The target is a RES domain-containing protein from Terriglobia. Its site is formed mostly by helices and loops, and combines a hydrophobic patch with several arginines.

Target sequence: MPGLWRLYRAKYGAGLDGIGGTFADGRWHSRGDRVAYFGASPAIAVLERLAHTDADLLPGDLRLAHFEYPEAVSTIRVEELSALPADWIQNEAAMRGIARQWWRERSSCLLLVPSAILPEESNLLFNPQHPQAASLQLVGERPFRFDPRLL

Starting 94-residue minibinder: MLKLKLIAELPDEVIEIDEELEPDEFTNITTQVIEFEPNVLLFVEQKGNNYRFALAVKQGDEDYWDGLYDSKEYTEKGEYEIEKDGVTLRVTIL

Computed backbone of the complex, before any changes:
Amino acid sequence: MPGLWRLYRAKYGAGLDGIGGTFADGRWHSRGDRVAYFGASPAIAVLERLAHTDADLLPGDLRLAHFEYPEAVSTIRVEELSALPADWIQNEAAMRGIARQWWRERSSCLLLVPSAILPEESNLLFNPQHPQAASLQLVGERPFRFDPRLL
Amino acid sequence: MLKLKLIAELPDEVIEIDEELEPDEFTNITTQVIEFEPNVLLFVEQKGNNYRFALAVKQGDEDYWDGLYDSKEYTEKGEYEIEKDGVTLRVTIL
Repeated sequence: MPGLWRLYRAKYGAGLDGIGGTFADGRWHSRGDRVAYFGASPAIAVLERLAHTDADLLPGDLRLAHFEYPEAVSTIRVEELSALPADWIQNEAAMRGIARQWWRERSSCLLLVPSAILPEESNLLFNPQHPQAASLQLVGERPFRFDPRLL
Repeated sequence: MLKLKLIAELPDEVIEIDEELEPDEFTNITTQVIEFEPNVLLFVEQKGNNYRFALAVKQGDEDYWDGLYDSKEYTEKGEYEIEKDGVTLRVTIL
């Protein structure tokens, strides 16, 4: 089972209802679709947040959270739905299309996708409307600050 | 079919939008994001008789919308008001 790691602002909570994701397209979801993203490891979760954060706007209240399912959870690798073309990093519209079909069909609770930042690592999409979504458990969290050498 | 009249009072204008939204054929849930301005968005969801509205207001150059919205649920048609960060939204569910 891959890990489920997420950075979030303490002020706003972890966003597991996926509503925050509806307001814009991402590489793997369409505007309007309730999704949340996890890193498969804490390192990739940190990298993903750093890549999408302006250094001048870093929040002071980040928390690094680790989630788990107590029992087996349905998970599909995106390659099981469609072979990814060689240009998948640049071809966000095609990736969004594949992921939207997964989301609409509720084929699994989690979708394992490669990280565009570091493709040897993975992220997971979480569909909060899947029947297994409610069984997700927070197993630990702590305050988080980026090491200044990364900035 | 979800029929909405939306009146958004922003600091320097009033924007009115009428919507008629069909449920998704596969999920049977109606969803839409309605844009009043690039930084003022409304997520709309209807599942059965449950109506959800999340008014999102972004006031800076934030890269994420997480936490920048208030979500309200209603179970009856009618007229409702949602306020966030200087924006007042009147929602009529027809």

All structures and binding outcomes here are computed, not measured. In the starting model, binder strand residues L41, F43, A56 and Y69 and loop residue W65 gather around target F23. Binder D24, E35, E45 and D66 form salt bridges with target R104, R31, R34 and R6, respectively. Each step mutates the running best, initially this design, and mutations carry forward only where stated.

In step 1, L10V+T27N underperforms the starting design in silico by a wide margin. Binder position 10, in the first strand, has no persistent target contact before or after. Loop residue T27 rests against target R104, whereas N27 finds no stable partner, and the binder shifts. The two effects cannot be separated.

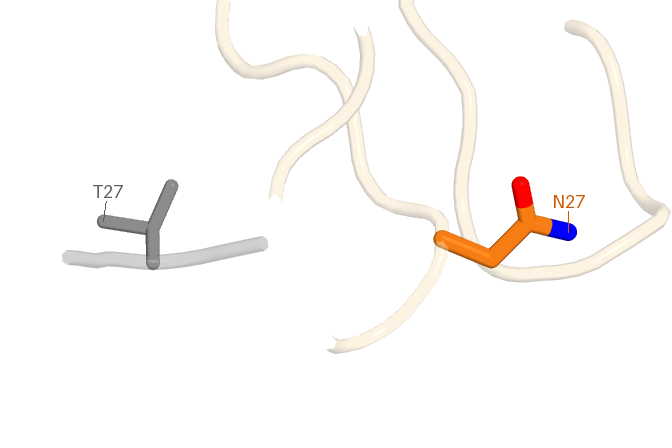
T27N is shown with the old side chain gray and the new one orange; target residues, blue in close-ups, are too distant to appear. Each close-up shows one of several predicted models, with close polar atoms joined by dashes; only those that persist from model to model count as bonds in the text.

Step 2, E35Y+L41A, is strongly disfavored by the calculation. These strand mutations remove the acid paired with target R31 and shorten a side chain touching target F23. The variant cannot be placed reliably, plausibly because charge pairing and hydrophobic contact suffer together.

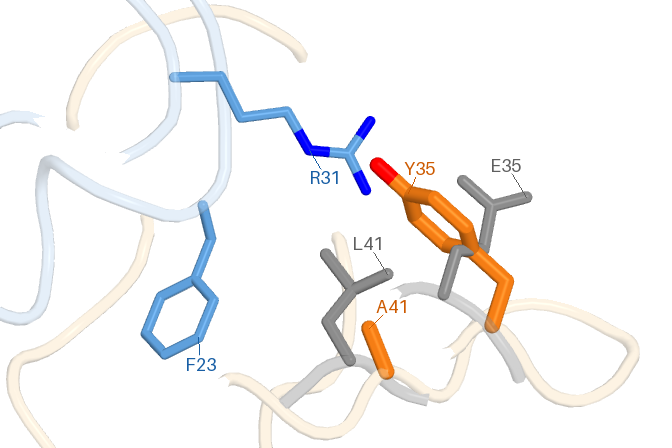
E35Y+L41A is shown with target F23 and R31.

With D24M+Y64V in step 3, predicted binding is much weaker. Methionine cannot replace the salt bridge from binder D24 to target R104, and valine lacks the ring that Y64 lays against target R49 and H52. Either loop change could explain why no dependable binding mode emerges.

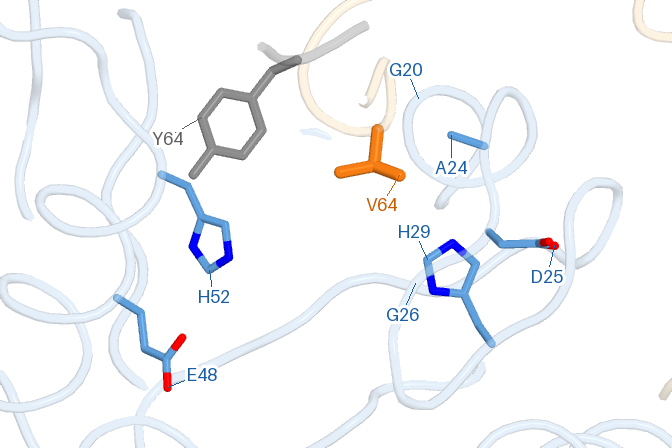
Y64V is overlaid on the earlier pose near target G20, H29, E48 and H52.

Step 4 introduces F26M+F43M, which is computed to be highly unfavorable. Binder F26 lies in a loop against target R104 and E105, while F43, on strand 4, contacts target I19, T22, F23, G32 and R34. Flexible methionines may fill these spaces less well, although the variant's placement is too uncertain to tell.

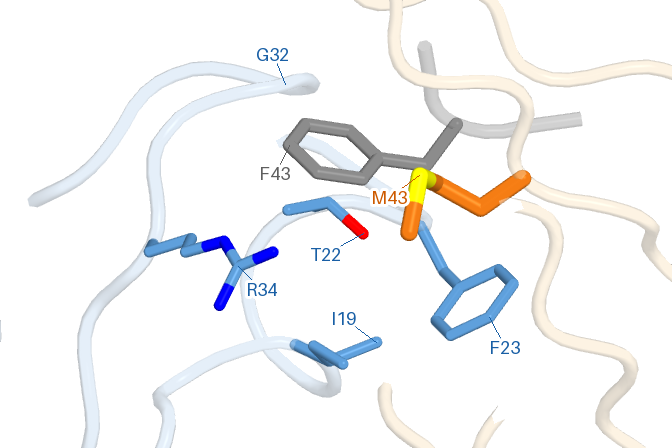
F43M appears among target I19, T22, F23, G32 and R34.

In step 5, F26L+G67A falls far below the running best in silico. Binder L26 keeps contact with target R104 but not E105, and loop position 67 only grazes the target in either form. The binder shifts and its D66 loses the salt bridge to target R6, perhaps because replacing the adjacent glycine restricts the loop.

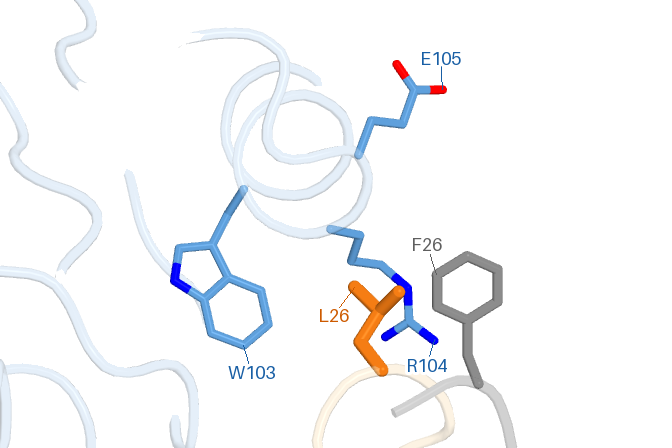
F26L is drawn beside target W103, R104 and E105.

The calculation disfavors step 6, F26Y+F43H. Binder Y26 retains target R104 but loses E105, and H43 gives up target I19 while hydrogen bonding to the G32 backbone. Binder T31 and E45 also gain hydrogen bonds, to target G32 and Q129. The added polar contacts apparently do not make up for the lost packing.

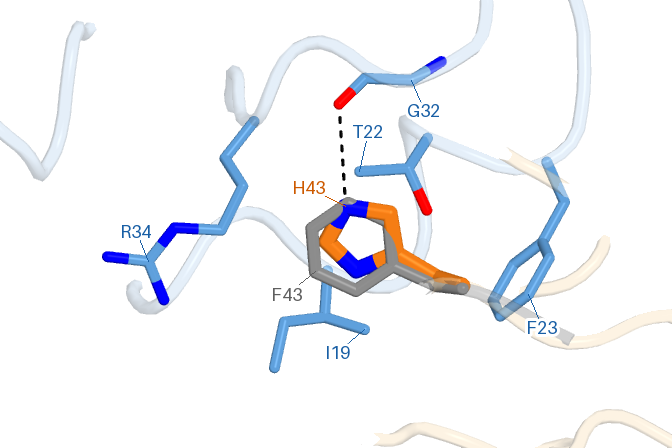
F43H is shown with target I19, T22, F23, G32 and R34.

Predicted binding is far weaker for E35R+E45Q in step 7. The binder's strands now offer a like charge where target R31 had a partner, and a neutral amide in place of the acid facing target R34. No reliable complex results, suggesting that at least one of these salt bridges matters.

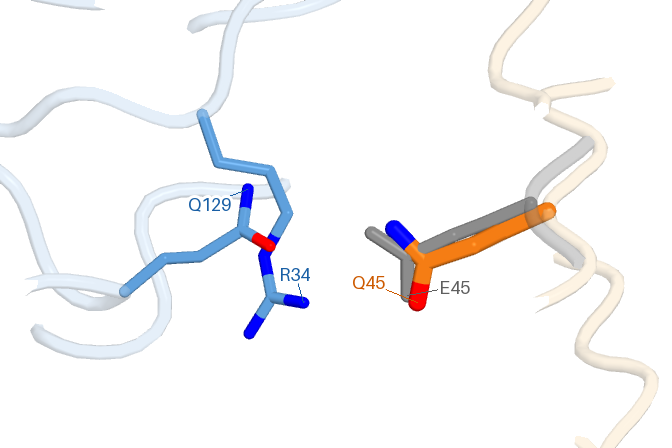
E45Q is drawn with target R34 and Q129.

Step 8, F26V+D63E, outperforms the starting design in silico and becomes the running best. Binder V26 still touches target R104, so this loop position does not require a ring. Binder D63 only brushes target H52, T53 and D54, while the longer E63 approaches the like charge of D54. These contacts do not explain the gain.

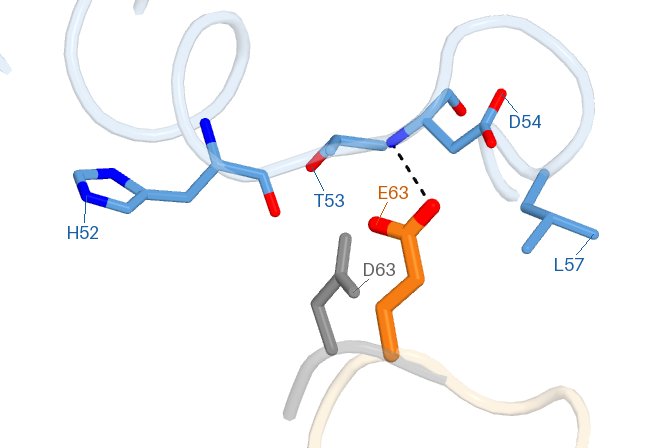
D63E appears beside target H52, T53, D54 and L57.

In step 9, E45R+Y64F is heavily disfavored by the calculation. In the running best, binder Y64 lies against target H52 and hydrogen bonds to its backbone; phenylalanine keeps the ring but lacks the hydroxyl. Binder R45 reverses the charge facing target R34, a plausible source of repulsion, though the variant has no trustworthy pose.

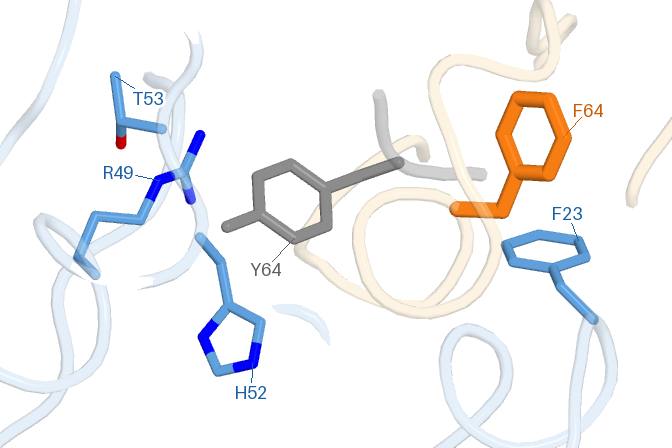
Y64F is shown with target F23, R49, H52 and T53.

Step 10, D61V+Y64K, gives weaker predicted binding. Binder loop residue V61 makes fuller contact with target L57 than the aspartate does. Binder K64 still touches target H52, but loses the backbone hydrogen bond and brings positive charge near target R49, costs that may outweigh the new packing.

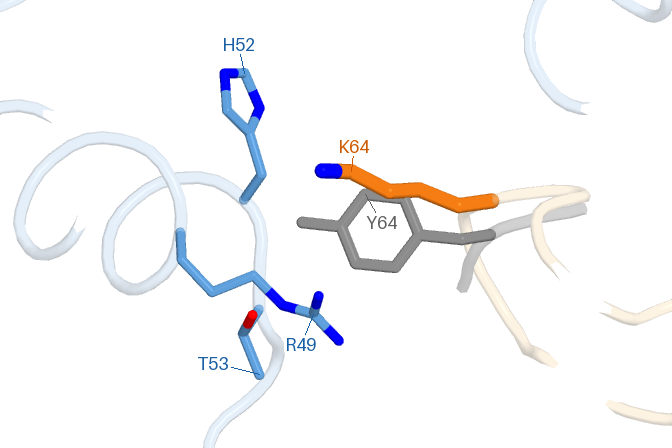
Y64K is drawn beside target R49, H52 and T53.

V26E+Y64Q, in step 11, greatly underperforms in silico. Binder E26 makes no lasting contact with target R104 despite its complementary charge, and Q64 touches target H52 without the hydrogen bond. Binder T27, V33 and F43 also lose contact with target R104, R31 and G32, respectively, suggesting a broadly loosened interface.

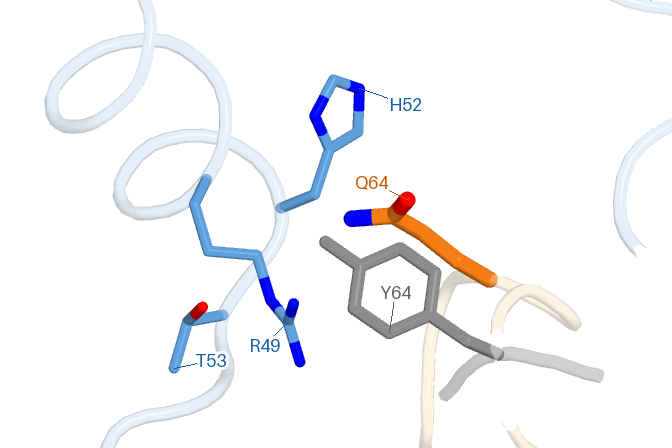
Y64Q appears with target R49, H52 and T53.

Step 12, V33L+A54R, is computed to be very unfavorable. On the binder's strands, V33 touches target R31 and A54 sits just within reach of target I19 and F23. Both mutations add bulk, and one puts a charge by the hydrophobic patch. Crowding or charge burial could explain the lack of a well-defined complex.

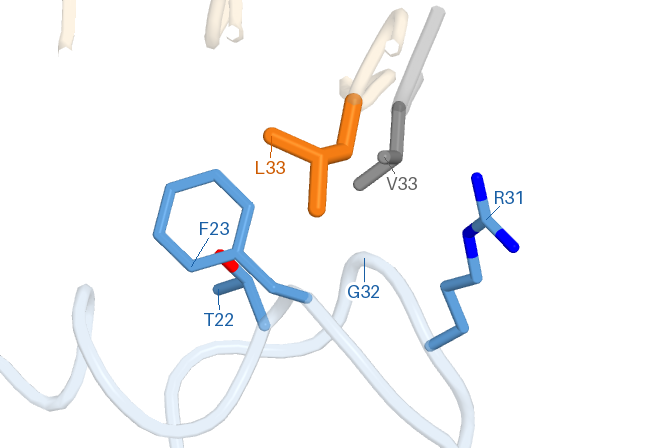
V33L is shown near target T22, F23, R31 and G32.

For V33A+D66L in step 13, predicted binding drops sharply. Alanine trims the binder side chain that meets target R31. Binder D66 by now only skims target Y12, G20 and G21, but leucine may suit this loop poorly. With the variant's placement unresolved, the cause remains open.

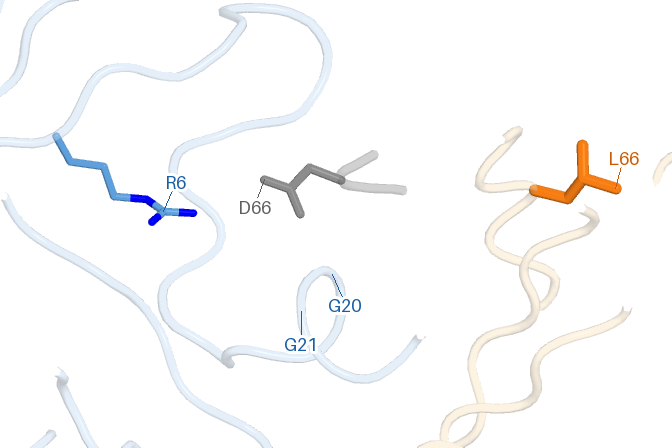
D66L is drawn with target R6, G20 and G21.

Step 14, T27N+R52L, is favored by the calculation, and both mutations carry forward. Binder N27 hydrogen bonds to the backbone of target R104, where threonine offered packing. On strand 5, L52 preserves contact with target I19 while removing a positive charge near target R34, which probably eases repulsion. Binder D24 gains a salt bridge to target R100 and packing against R104, and binder E45 gains a hydrogen bond to target Q129. T27N also appears in step 1, so its value may depend on context, or R52L may supply the gain.

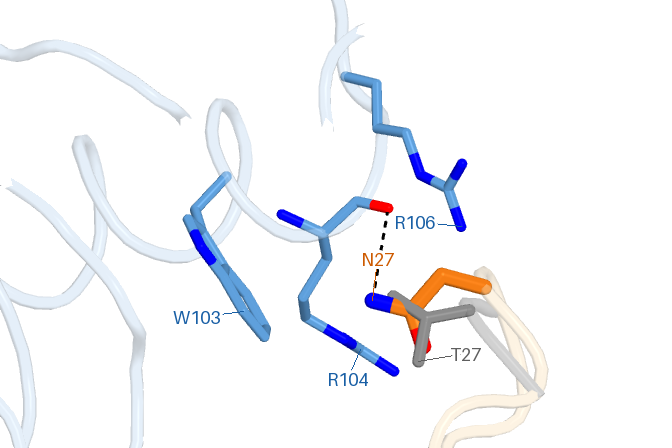
T27N appears beside target W103, R104 and R106.

In step 15, N27H+Y69D severely underperforms the running best in silico. It replaces the binder asparagine bonded to target R104 and the strand 6 ring covering target I19, G20 and F23. Aspartate is a poor match for that nonpolar surface, which may be why the model finds no convincing arrangement.

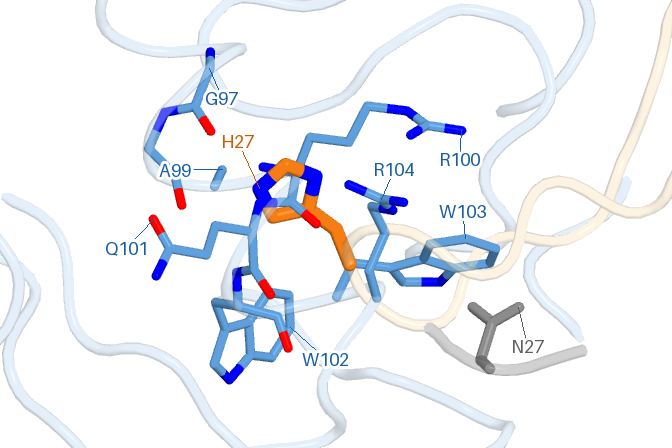
N27H is overlaid on the earlier pose beside target residues G97 through R104.

Step 16, A56M+L68V, is computed to be unfavorable. Binder M56 contacts target F23 as alanine does, and loop residue V68 engages target Y12 more fully than leucine. Elsewhere, binder N27 loses its hydrogen bond to target R104, possibly because the altered packing changes how the binder sits.

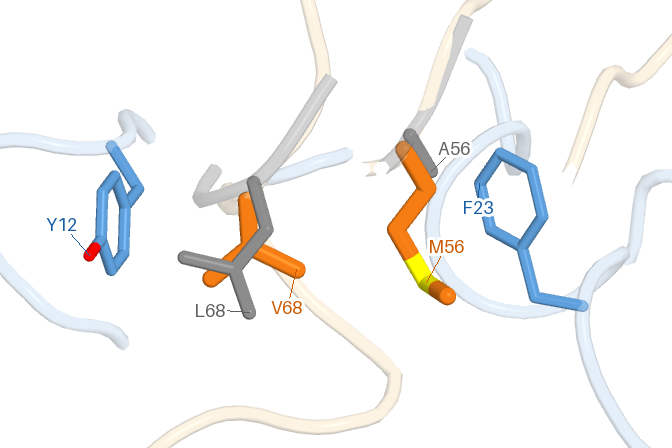
A56M+L68V is shown with target Y12 and F23.

Predicted binding is much weaker with A56V+D66K in step 17. Valine adds a branched side chain beside target F23, and lysine reverses a binder charge near target R6. Crowding and repulsion are both plausible, but no reliable pose is available to distinguish them.

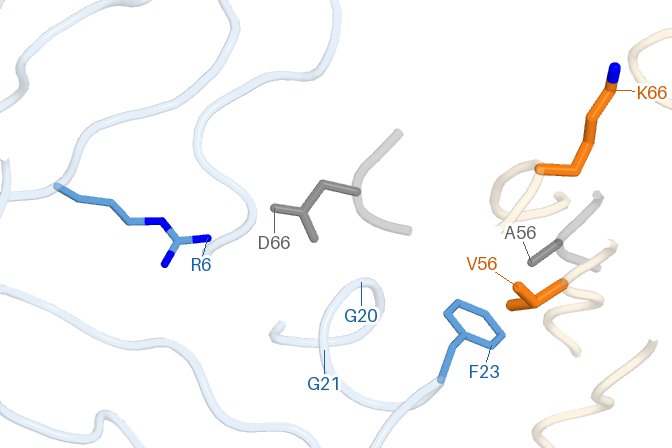
A56V+D66K is drawn near target R6, G20, G21 and F23.

The calculation strongly disfavors step 18, N27Y+L42I. Binder Y27 trades the hydrogen bond to the target R104 backbone for one to the E105 backbone, and leans on target R106. Binder D24 loses its salt bridge to target R100, and both D24 and V26 lose packing against target R104. Strand position 42 remains marginal to target F23, so disruption of the loop seems the likelier cause.

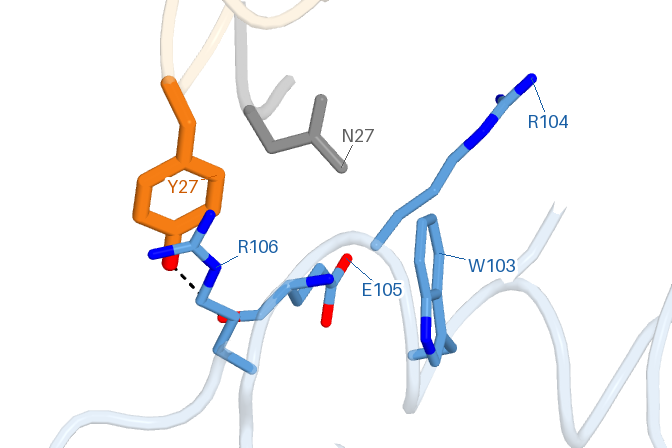
N27Y appears with target W103, R104, E105 and R106.

The overall best design comes from step 14 and carries F26V+T27N+R52L+D63E. Its interface is confidently modelled, and its predicted binding is much stronger than that of the starting design.

Final sequence: MLKLKLIAELPDEVIEIDEELEPDEVNNITTQVIEFEPNVLLFVEQKGNNYLFALAVKQGDEEYWDGLYDSKEYTEKGEYEIEKDGVTLRVTIL

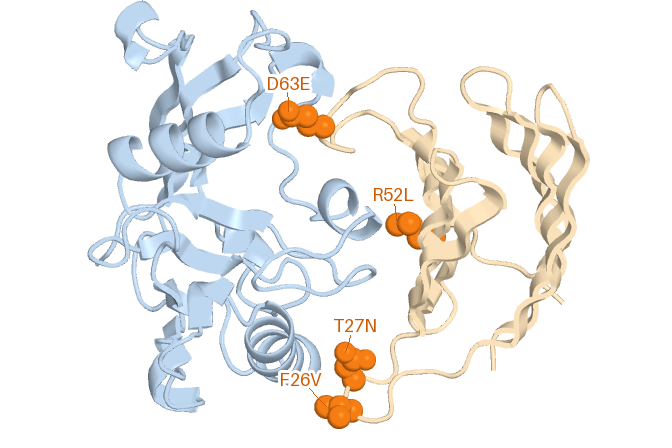
The final complex is shown with the target pale blue, the binder pale orange and the mutated side chains as orange spheres.

Because mutations come in pairs, preferences at single positions are inferences. The predictions favor a binder that covers target I19 and F23 with hydrophobic side chains: aromatic F43, W65 and Y69, aliphatic L41 and L52, and small alanines at 54 and 56. Around this patch, they favor acids at binder positions 24, 35 and 45, paired with target R100 and R104, R31, and R34, respectively. A compact binder V26 and a hydrogen-bonding N27 suit target R104, while binder V33 suits target T22 and R31, and binder Y64 suits target H52. The predictions disfavor designs that bring positive charge near the target's arginines, add charge or crowding at the hydrophobic patch, replace binder Y64, or place a ring at binder position 27.